Scientist: The target is a bacterial DUF433 domain-containing protein: MRSAVVKIDPDILGGTPCFADTRVPVKTLFDYLEGGDNLDTFLDEFPSVKREQAVALLEESRQALLAA

The starting antibody Fv, numbered sequentially along each chain, is: VH: QVQLVQSGSEVKKPGASVTVSCKASGYTFTDLNMHWVRQAPGQGLEWIGWIRPNDGRTNYGQKFEDRVSMTRETSISTAYMELRSLRSDDTAVYYCLTTDPGYRRTFVYWGQGTLVTVSS VL: DIQMTQSPSTLSASVGDRVTITCRASQTIDINLAWYQQKPGKAPNILIYKASNLYNGVPARFSGGGSGTEFTLTISGLQPDDFATYYCQQGRTRSPTFGQGTKVEIK

Predicted starting complex, target first:
């Protein structure tokens, strides 16, 4: 999957997929939502992630599931 | 590698204030909240609060709200915790600590601890 | 605040034993629980996150279980390195709290 908001860089957390221009793994958003937090709480705890990046990731995930 | 290095031990009298510093390295200081906990001798861990380094916003434990202030200096990647109106039961090891984003609200990185002794 | 209560406070065991420590939350925390090991004079180390997931490099003899309000940490085949104090911690809220600790001592 190629994504405008996901970056894989071997020098950032060993190549863990992260939000672009951050060191925050994209899985962290899902961990927070699954753990009972809302998007505002996630963004407050990870200020390097912009709201539009998080929403775009959720939209990409929705589209990937629907295309399957 | 992430390191959190704290200031040295302190001895204080009741009614005084103490400030503990925590210098961070090995990650972008403004990316993660810095938390503080304490541990009284022979006792468990007690969460004090966090500071968000990018804008200085704080969230304090209810027990500490009117006595604690957390600040930071981003240019030197350092967080500070001030505890005021000290009492003998504030004697504890104070830790700074932070999470790793890959491990849901789990404290992976800890400072070495700072012993604060409050005695009359 | 969510209160975390551990039992027992102290546990005596021998090398090779299977030991179980429990942690109870005053309200549901779903699976938002972590376990830490602390040795004298040192800061705690993470063992388990999200109730049952081993942190990277933690020996497989450690396991975690539970959800909601009741959780366990199990050490299968206790080793000399495992004599320490163990803490649970809830991460359901932005104001995390810790259990009071369980000291595992050599019998």

Structures, and whether a change raises, lowers or preserves binding, are computed rather than measured.

The first mutant is heavy L32→Q + R104→S. L32, in CDR-H1, packs against target F46. R104, in CDR-H3, lies against target D31, Y32 and G35, hydrogen-bonds to the G35 backbone and forms a salt bridge with D37. Is the pair worth keeping?

Colleague: Not especially; predicted binding barely changes, so the parent sequence stays. Q32 grazes target P47, while S104 hydrogen-bonds to target Y32 and meets F46. Heavy N33 and W50 gain contact with target D44, perhaps offsetting lost backbone hydrogen bonds from heavy P101 and G102.

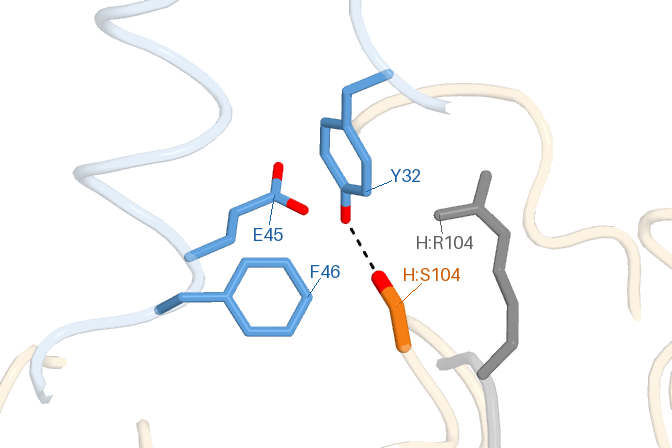
Heavy R104→S near target Y32, E45 and F46, with the old binder overlaid on the new pose; old side chains are gray, new ones orange and target residues blue. In every panel, a dashed line is a polar contact in that particular model; a bond that most other predictions lack is treated as absent in the text.

Scientist: What does heavy L32→H do alone, replacing that leucine against target F46?

Colleague: It weakens predicted binding. Histidine finds no lasting contact, and heavy R52, N54 and R104 each lose some packing. The ring may fit this spot poorly.

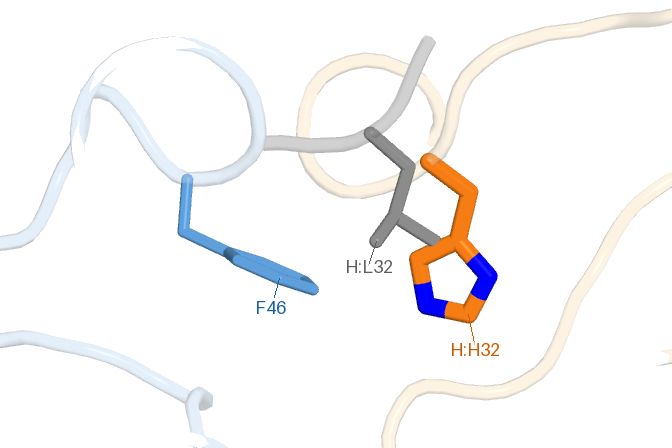
Heavy L32→H with target F46.

Scientist: Next is heavy L32→I + light R94→N. R94, in CDR-L3, rests on target T41 and forms salt bridges with D44 and E45. True or false: this costs binding.

Colleague: True, the prediction shows a loss. I32 has no stable contact, and N94 only brushes the two acids. Removing a positive charge there is a plausible cause, but either substitution could contribute.

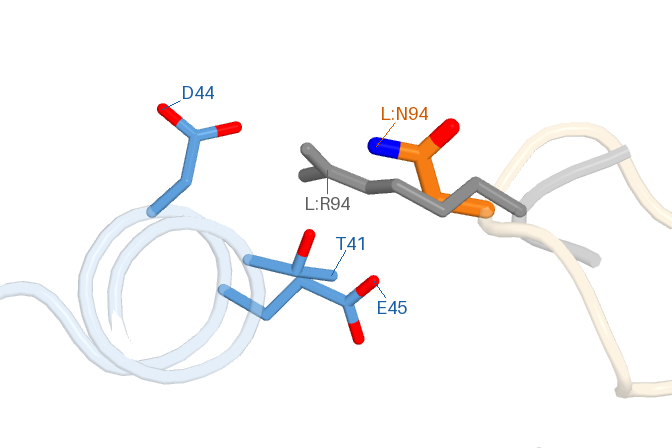
Light R94→N with target T41, D44 and E45.

Scientist: Heavy D31, in CDR-H1, only skims target R23 and E45 through S48. Up, down or flat for D31→P?

Colleague: Down, as modelled. Proline loses those light contacts, and light R94 loses packing against target T41 and D44. Its rigid backbone may reshape the loop.

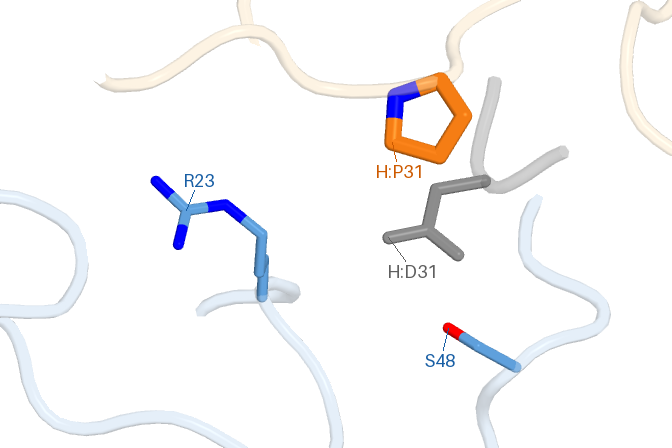
Heavy D31→P with target R23 and S48.

Scientist: Now heavy R104→S + light S95→T. R104 has its contacts around target Y32 and D37, while S95, in CDR-L3, has no regular target contact. In one word?

Colleague: Improvement, by prediction, making this the parent sequence. Neither new residue holds a contact, but elsewhere heavy N33 hydrogen-bonds to the target D44 backbone, W50 packs on D44, and heavy D31 meets target S48. The first mutant gained these too, suggesting that shortening R104 lets the binder resettle, although neither substitution is tested alone.

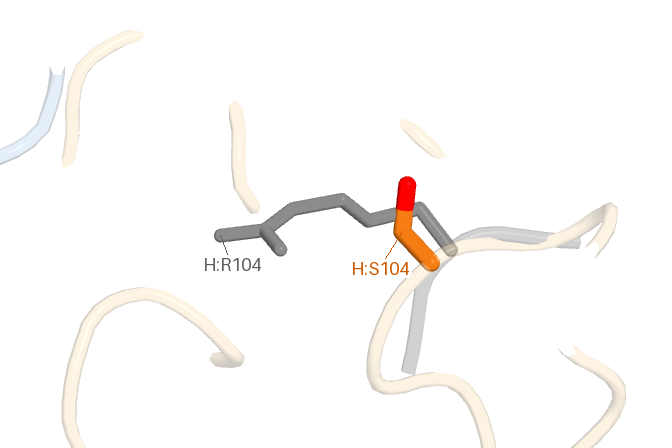
Heavy R104→S, with the old binder overlaid on the new pose and no target residue close enough to draw.

Scientist: Consider heavy R52→Y + G102→Q. R52, in CDR-H2, hydrogen-bonds to the backbone of target L43 and D44 and packs against D44 and P47. G102, in CDR-H3, grazes target L13 and P25. Would you adopt them?

Colleague: No, predicted binding falls sharply, and the binder cannot be placed reliably. Tyrosine may fail to replace arginine's hydrogen bonds, or glutamine may strain the loop; this pair cannot tell us which.

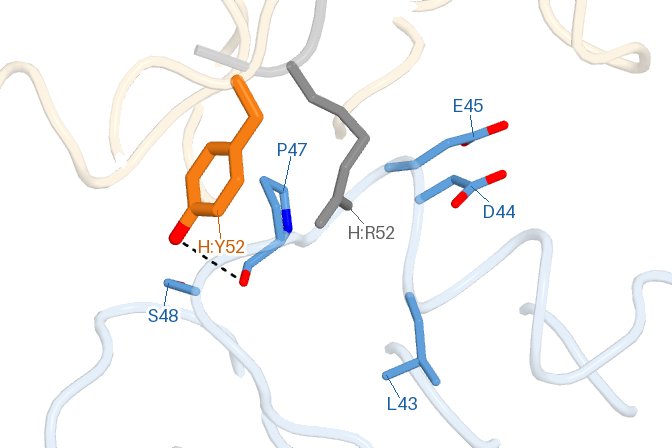
Heavy R52→Y with target L43, D44, E45, P47 and S48.

Scientist: Heavy R57, also in CDR-H2, forms a salt bridge with target D44. What does R57→G do?

Colleague: It greatly weakens computed binding. Glycine reaches nothing. Heavy R52 picks up a salt bridge to D44 but loses its hydrogen bond to target L43, so R57 may both engage the acid and leave R52 free for the backbone.

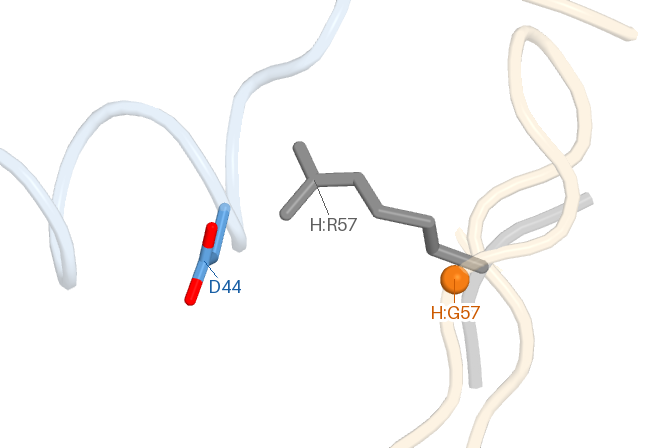
Heavy R57→G with target D44.

Scientist: True or false: heavy R57→K, at that same salt bridge, costs binding.

Colleague: True, though the predicted loss is smaller. Lysine still pairs with target D44, but heavy R52 again forms a salt bridge there and gives up a backbone hydrogen bond, this time to D44. Charge alone seems insufficient; arginine's reach and shape probably matter.

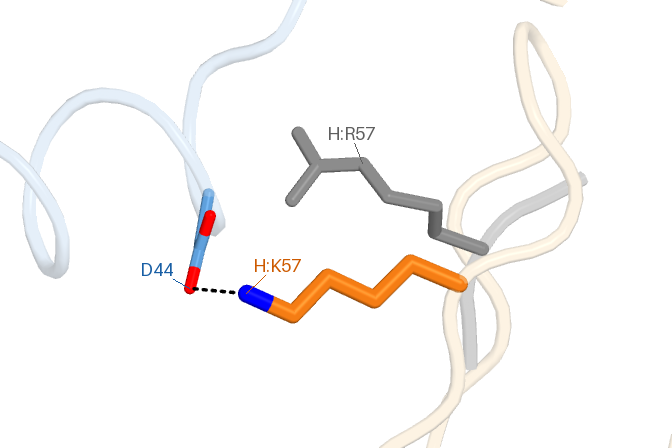
Heavy R57→K with target D44.

Scientist: Heavy D31 now packs against target S48, and L32 just brushes P47. Up, down or flat for heavy D31→H + L32→Q?

Colleague: Up in the prediction, and both enter the parent sequence. H31 and Q32 make the same contacts as their predecessors, so contacts don't explain the gain. Shedding a negative charge near an acidic surface might help, but neither substitution can claim the credit.

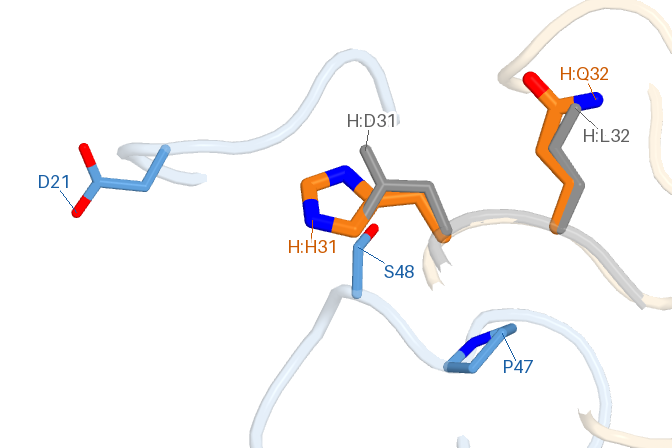
Heavy D31→H + L32→Q with target D21, P47 and S48.

Scientist: Give me a verdict on heavy R52→E, where arginine bonds to the target L43 and D44 backbone.

Colleague: Decline, and a steep one as computed. Only packing on target P47 survives. Glutamate cannot donate hydrogen bonds to backbone carbonyls, and it probably repels D44.

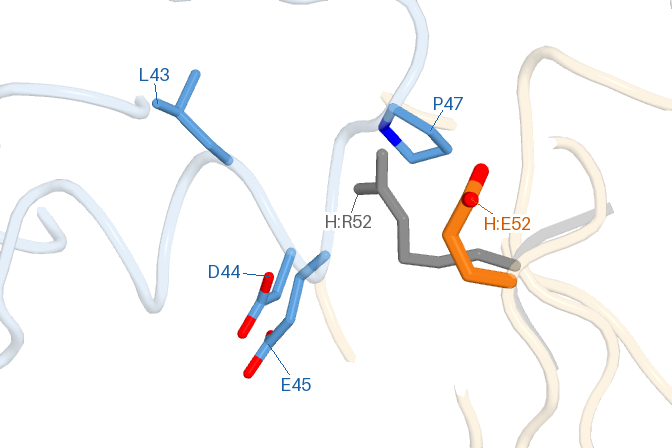
Heavy R52→E with target L43, D44, E45 and P47.

Scientist: Would heavy R52→Y alone, replacing the same hydrogen-bonding arginine, be worth keeping?

Colleague: No, predicted binding drops heavily, with no trustworthy pose. Tyrosine is therefore enough to do the damage without G102→Q. Both replacements at this position suggest a need for arginine's multiple hydrogen-bond donors.

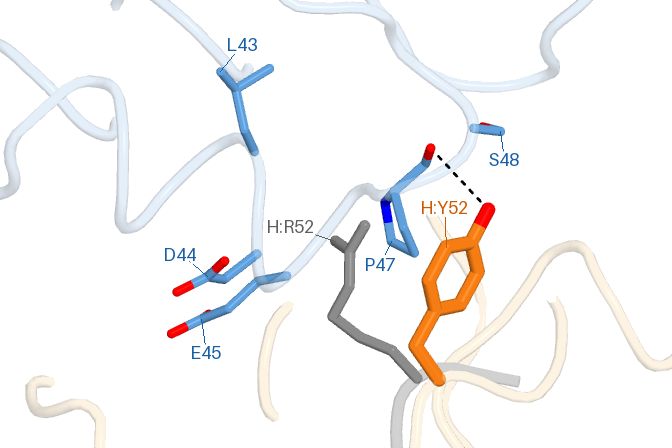
Heavy R52→Y alone, with target L43, D44, E45, P47 and S48.

Scientist: Heavy N54, in CDR-H2, grazes target P47, and P101, in CDR-H3, packs against target R23. What does heavy N54→F + P101→F do?

Colleague: It weakens modelled binding substantially. The phenylalanines add no new partners, heavy R52 loses its hydrogen bond to target D44, and light K50 ends up near the like-charged target K27. Extra bulk or the loss of proline's rigidity may shift the fit.

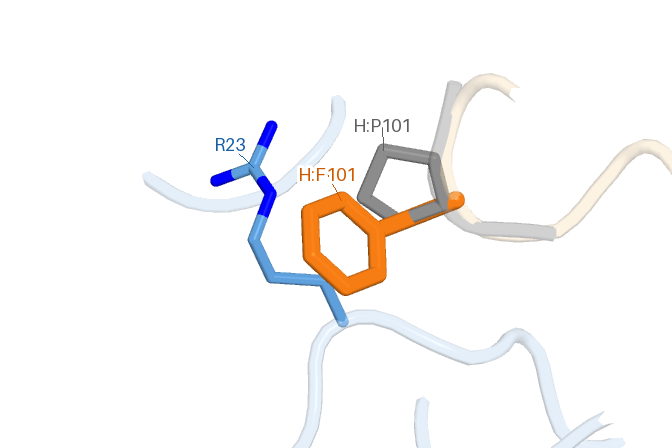
Heavy P101→F with target R23.

Scientist: Heavy Q32 makes only glancing contact with target P47. True or false: Q32→P costs binding.

Colleague: True, a great deal is predicted to be lost, and the pose becomes uncertain. With so little contact at stake, proline probably distorts CDR-H1, perhaps displacing neighbouring N33.

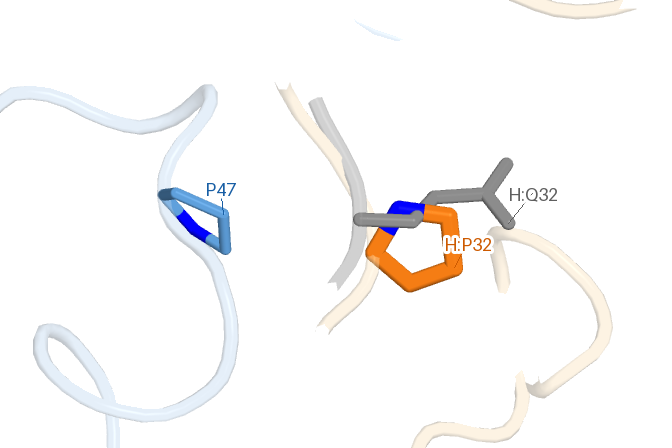
Heavy Q32→P with target P47, the mutant overlaid on the earlier design's pose.

Scientist: Heavy V108, in CDR-H3, has no lasting target contact. Up, down or flat for V108→D?

Colleague: Up, as computed, so it joins the parent sequence. Aspartate makes no stable target contact either. An effect on the loop's shape is possible, but the contacts offer no explanation.

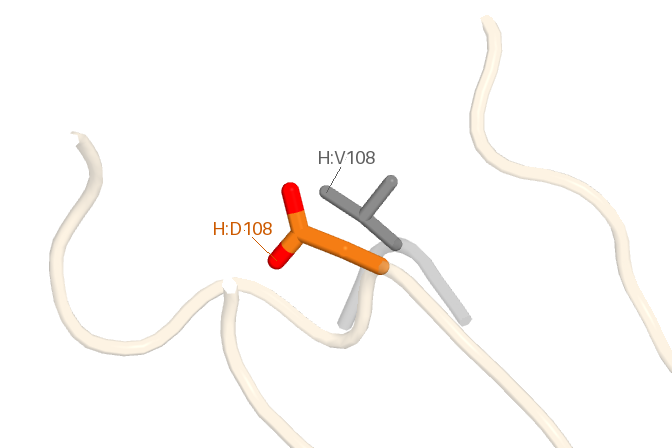
Heavy V108→D, with no target residue close enough to draw.

Scientist: Take heavy R57→G + light R92→Y. R57 pairs with target D44, and R92, in CDR-L3, hydrogen-bonds to the target G35 backbone. One word?

Colleague: Decline, in the prediction. Both contacts vanish, and heavy R52 trades both backbone hydrogen bonds for a salt bridge to D44. R57→G was already harmful alone, so the tyrosine's share is unclear.

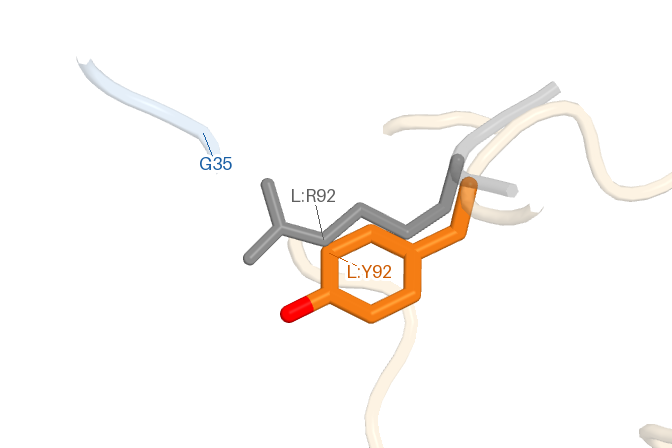
Light R92→Y with target G35.

Scientist: Light T93, in CDR-L3, makes no consistent target contact. Is T93→V worth adopting?

Colleague: Not especially; predicted binding holds steady, and the parent sequence stays. Valine is similar in size and also stays clear of the target, so the hydroxyl seems dispensable.

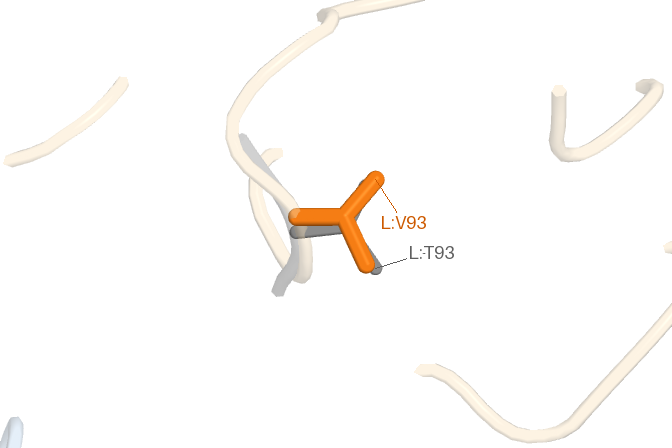
Light T93→V, with no target residue close enough to draw.

Scientist: Which design is best overall?

Colleague: The one with heavy D31→H + L32→Q + R104→S + V108→D and light S95→T. It is predicted to bind far better than the start, with a confidently modelled interface: VH: QVQLVQSGSEVKKPGASVTVSCKASGYTFTHQNMHWVRQAPGQGLEWIGWIRPNDGRTNYGQKFEDRVSMTRETSISTAYMELRSLRSDDTAVYYCLTTDPGYSRTFDYWGQGTLVTVSS VL: DIQMTQSPSTLSASVGDRVTITCRASQTIDINLAWYQQKPGKAPNILIYKASNLYNGVPARFSGGGSGTEFTLTISGLQPDDFATYYCQQGRTRTPTFGQGTKVEIK

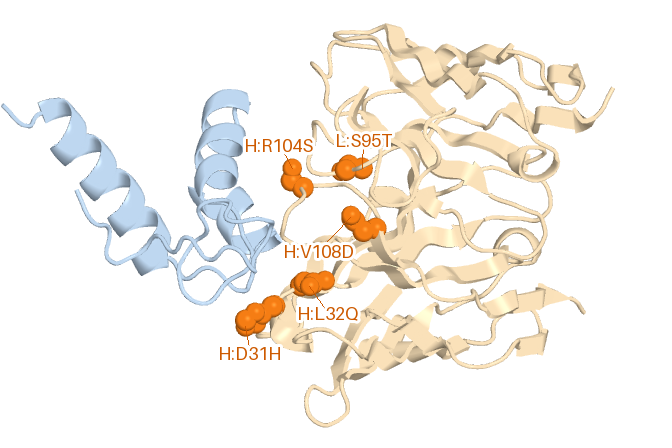
The whole final complex, with the target pale blue, the binder pale orange and side chains that differ from the start as orange spheres.

Scientist: What does this target want from a binder?

Colleague: The predictions favor surrounding target D44. Arginine at heavy 52 hydrogen-bonds to the L43 and D44 backbone, arginines at heavy 57 and light 94 form salt bridges, and heavy N33 and W50 add a hydrogen bond and packing. Nearby, heavy R105 engages target Y32, D37 and E45, and light R92 reaches the G35 backbone. The evidence is firmest for heavy R52 and R57, where even lysine at 57 falls short.

They also favor serine at heavy 104 with threonine at light 95, histidine and glutamine together at heavy 31 and 32, and aspartate at heavy 108. They disfavor proline at heavy 31 or 32, paired phenylalanines at heavy 54 and 101, and replacing the arginines around target D44.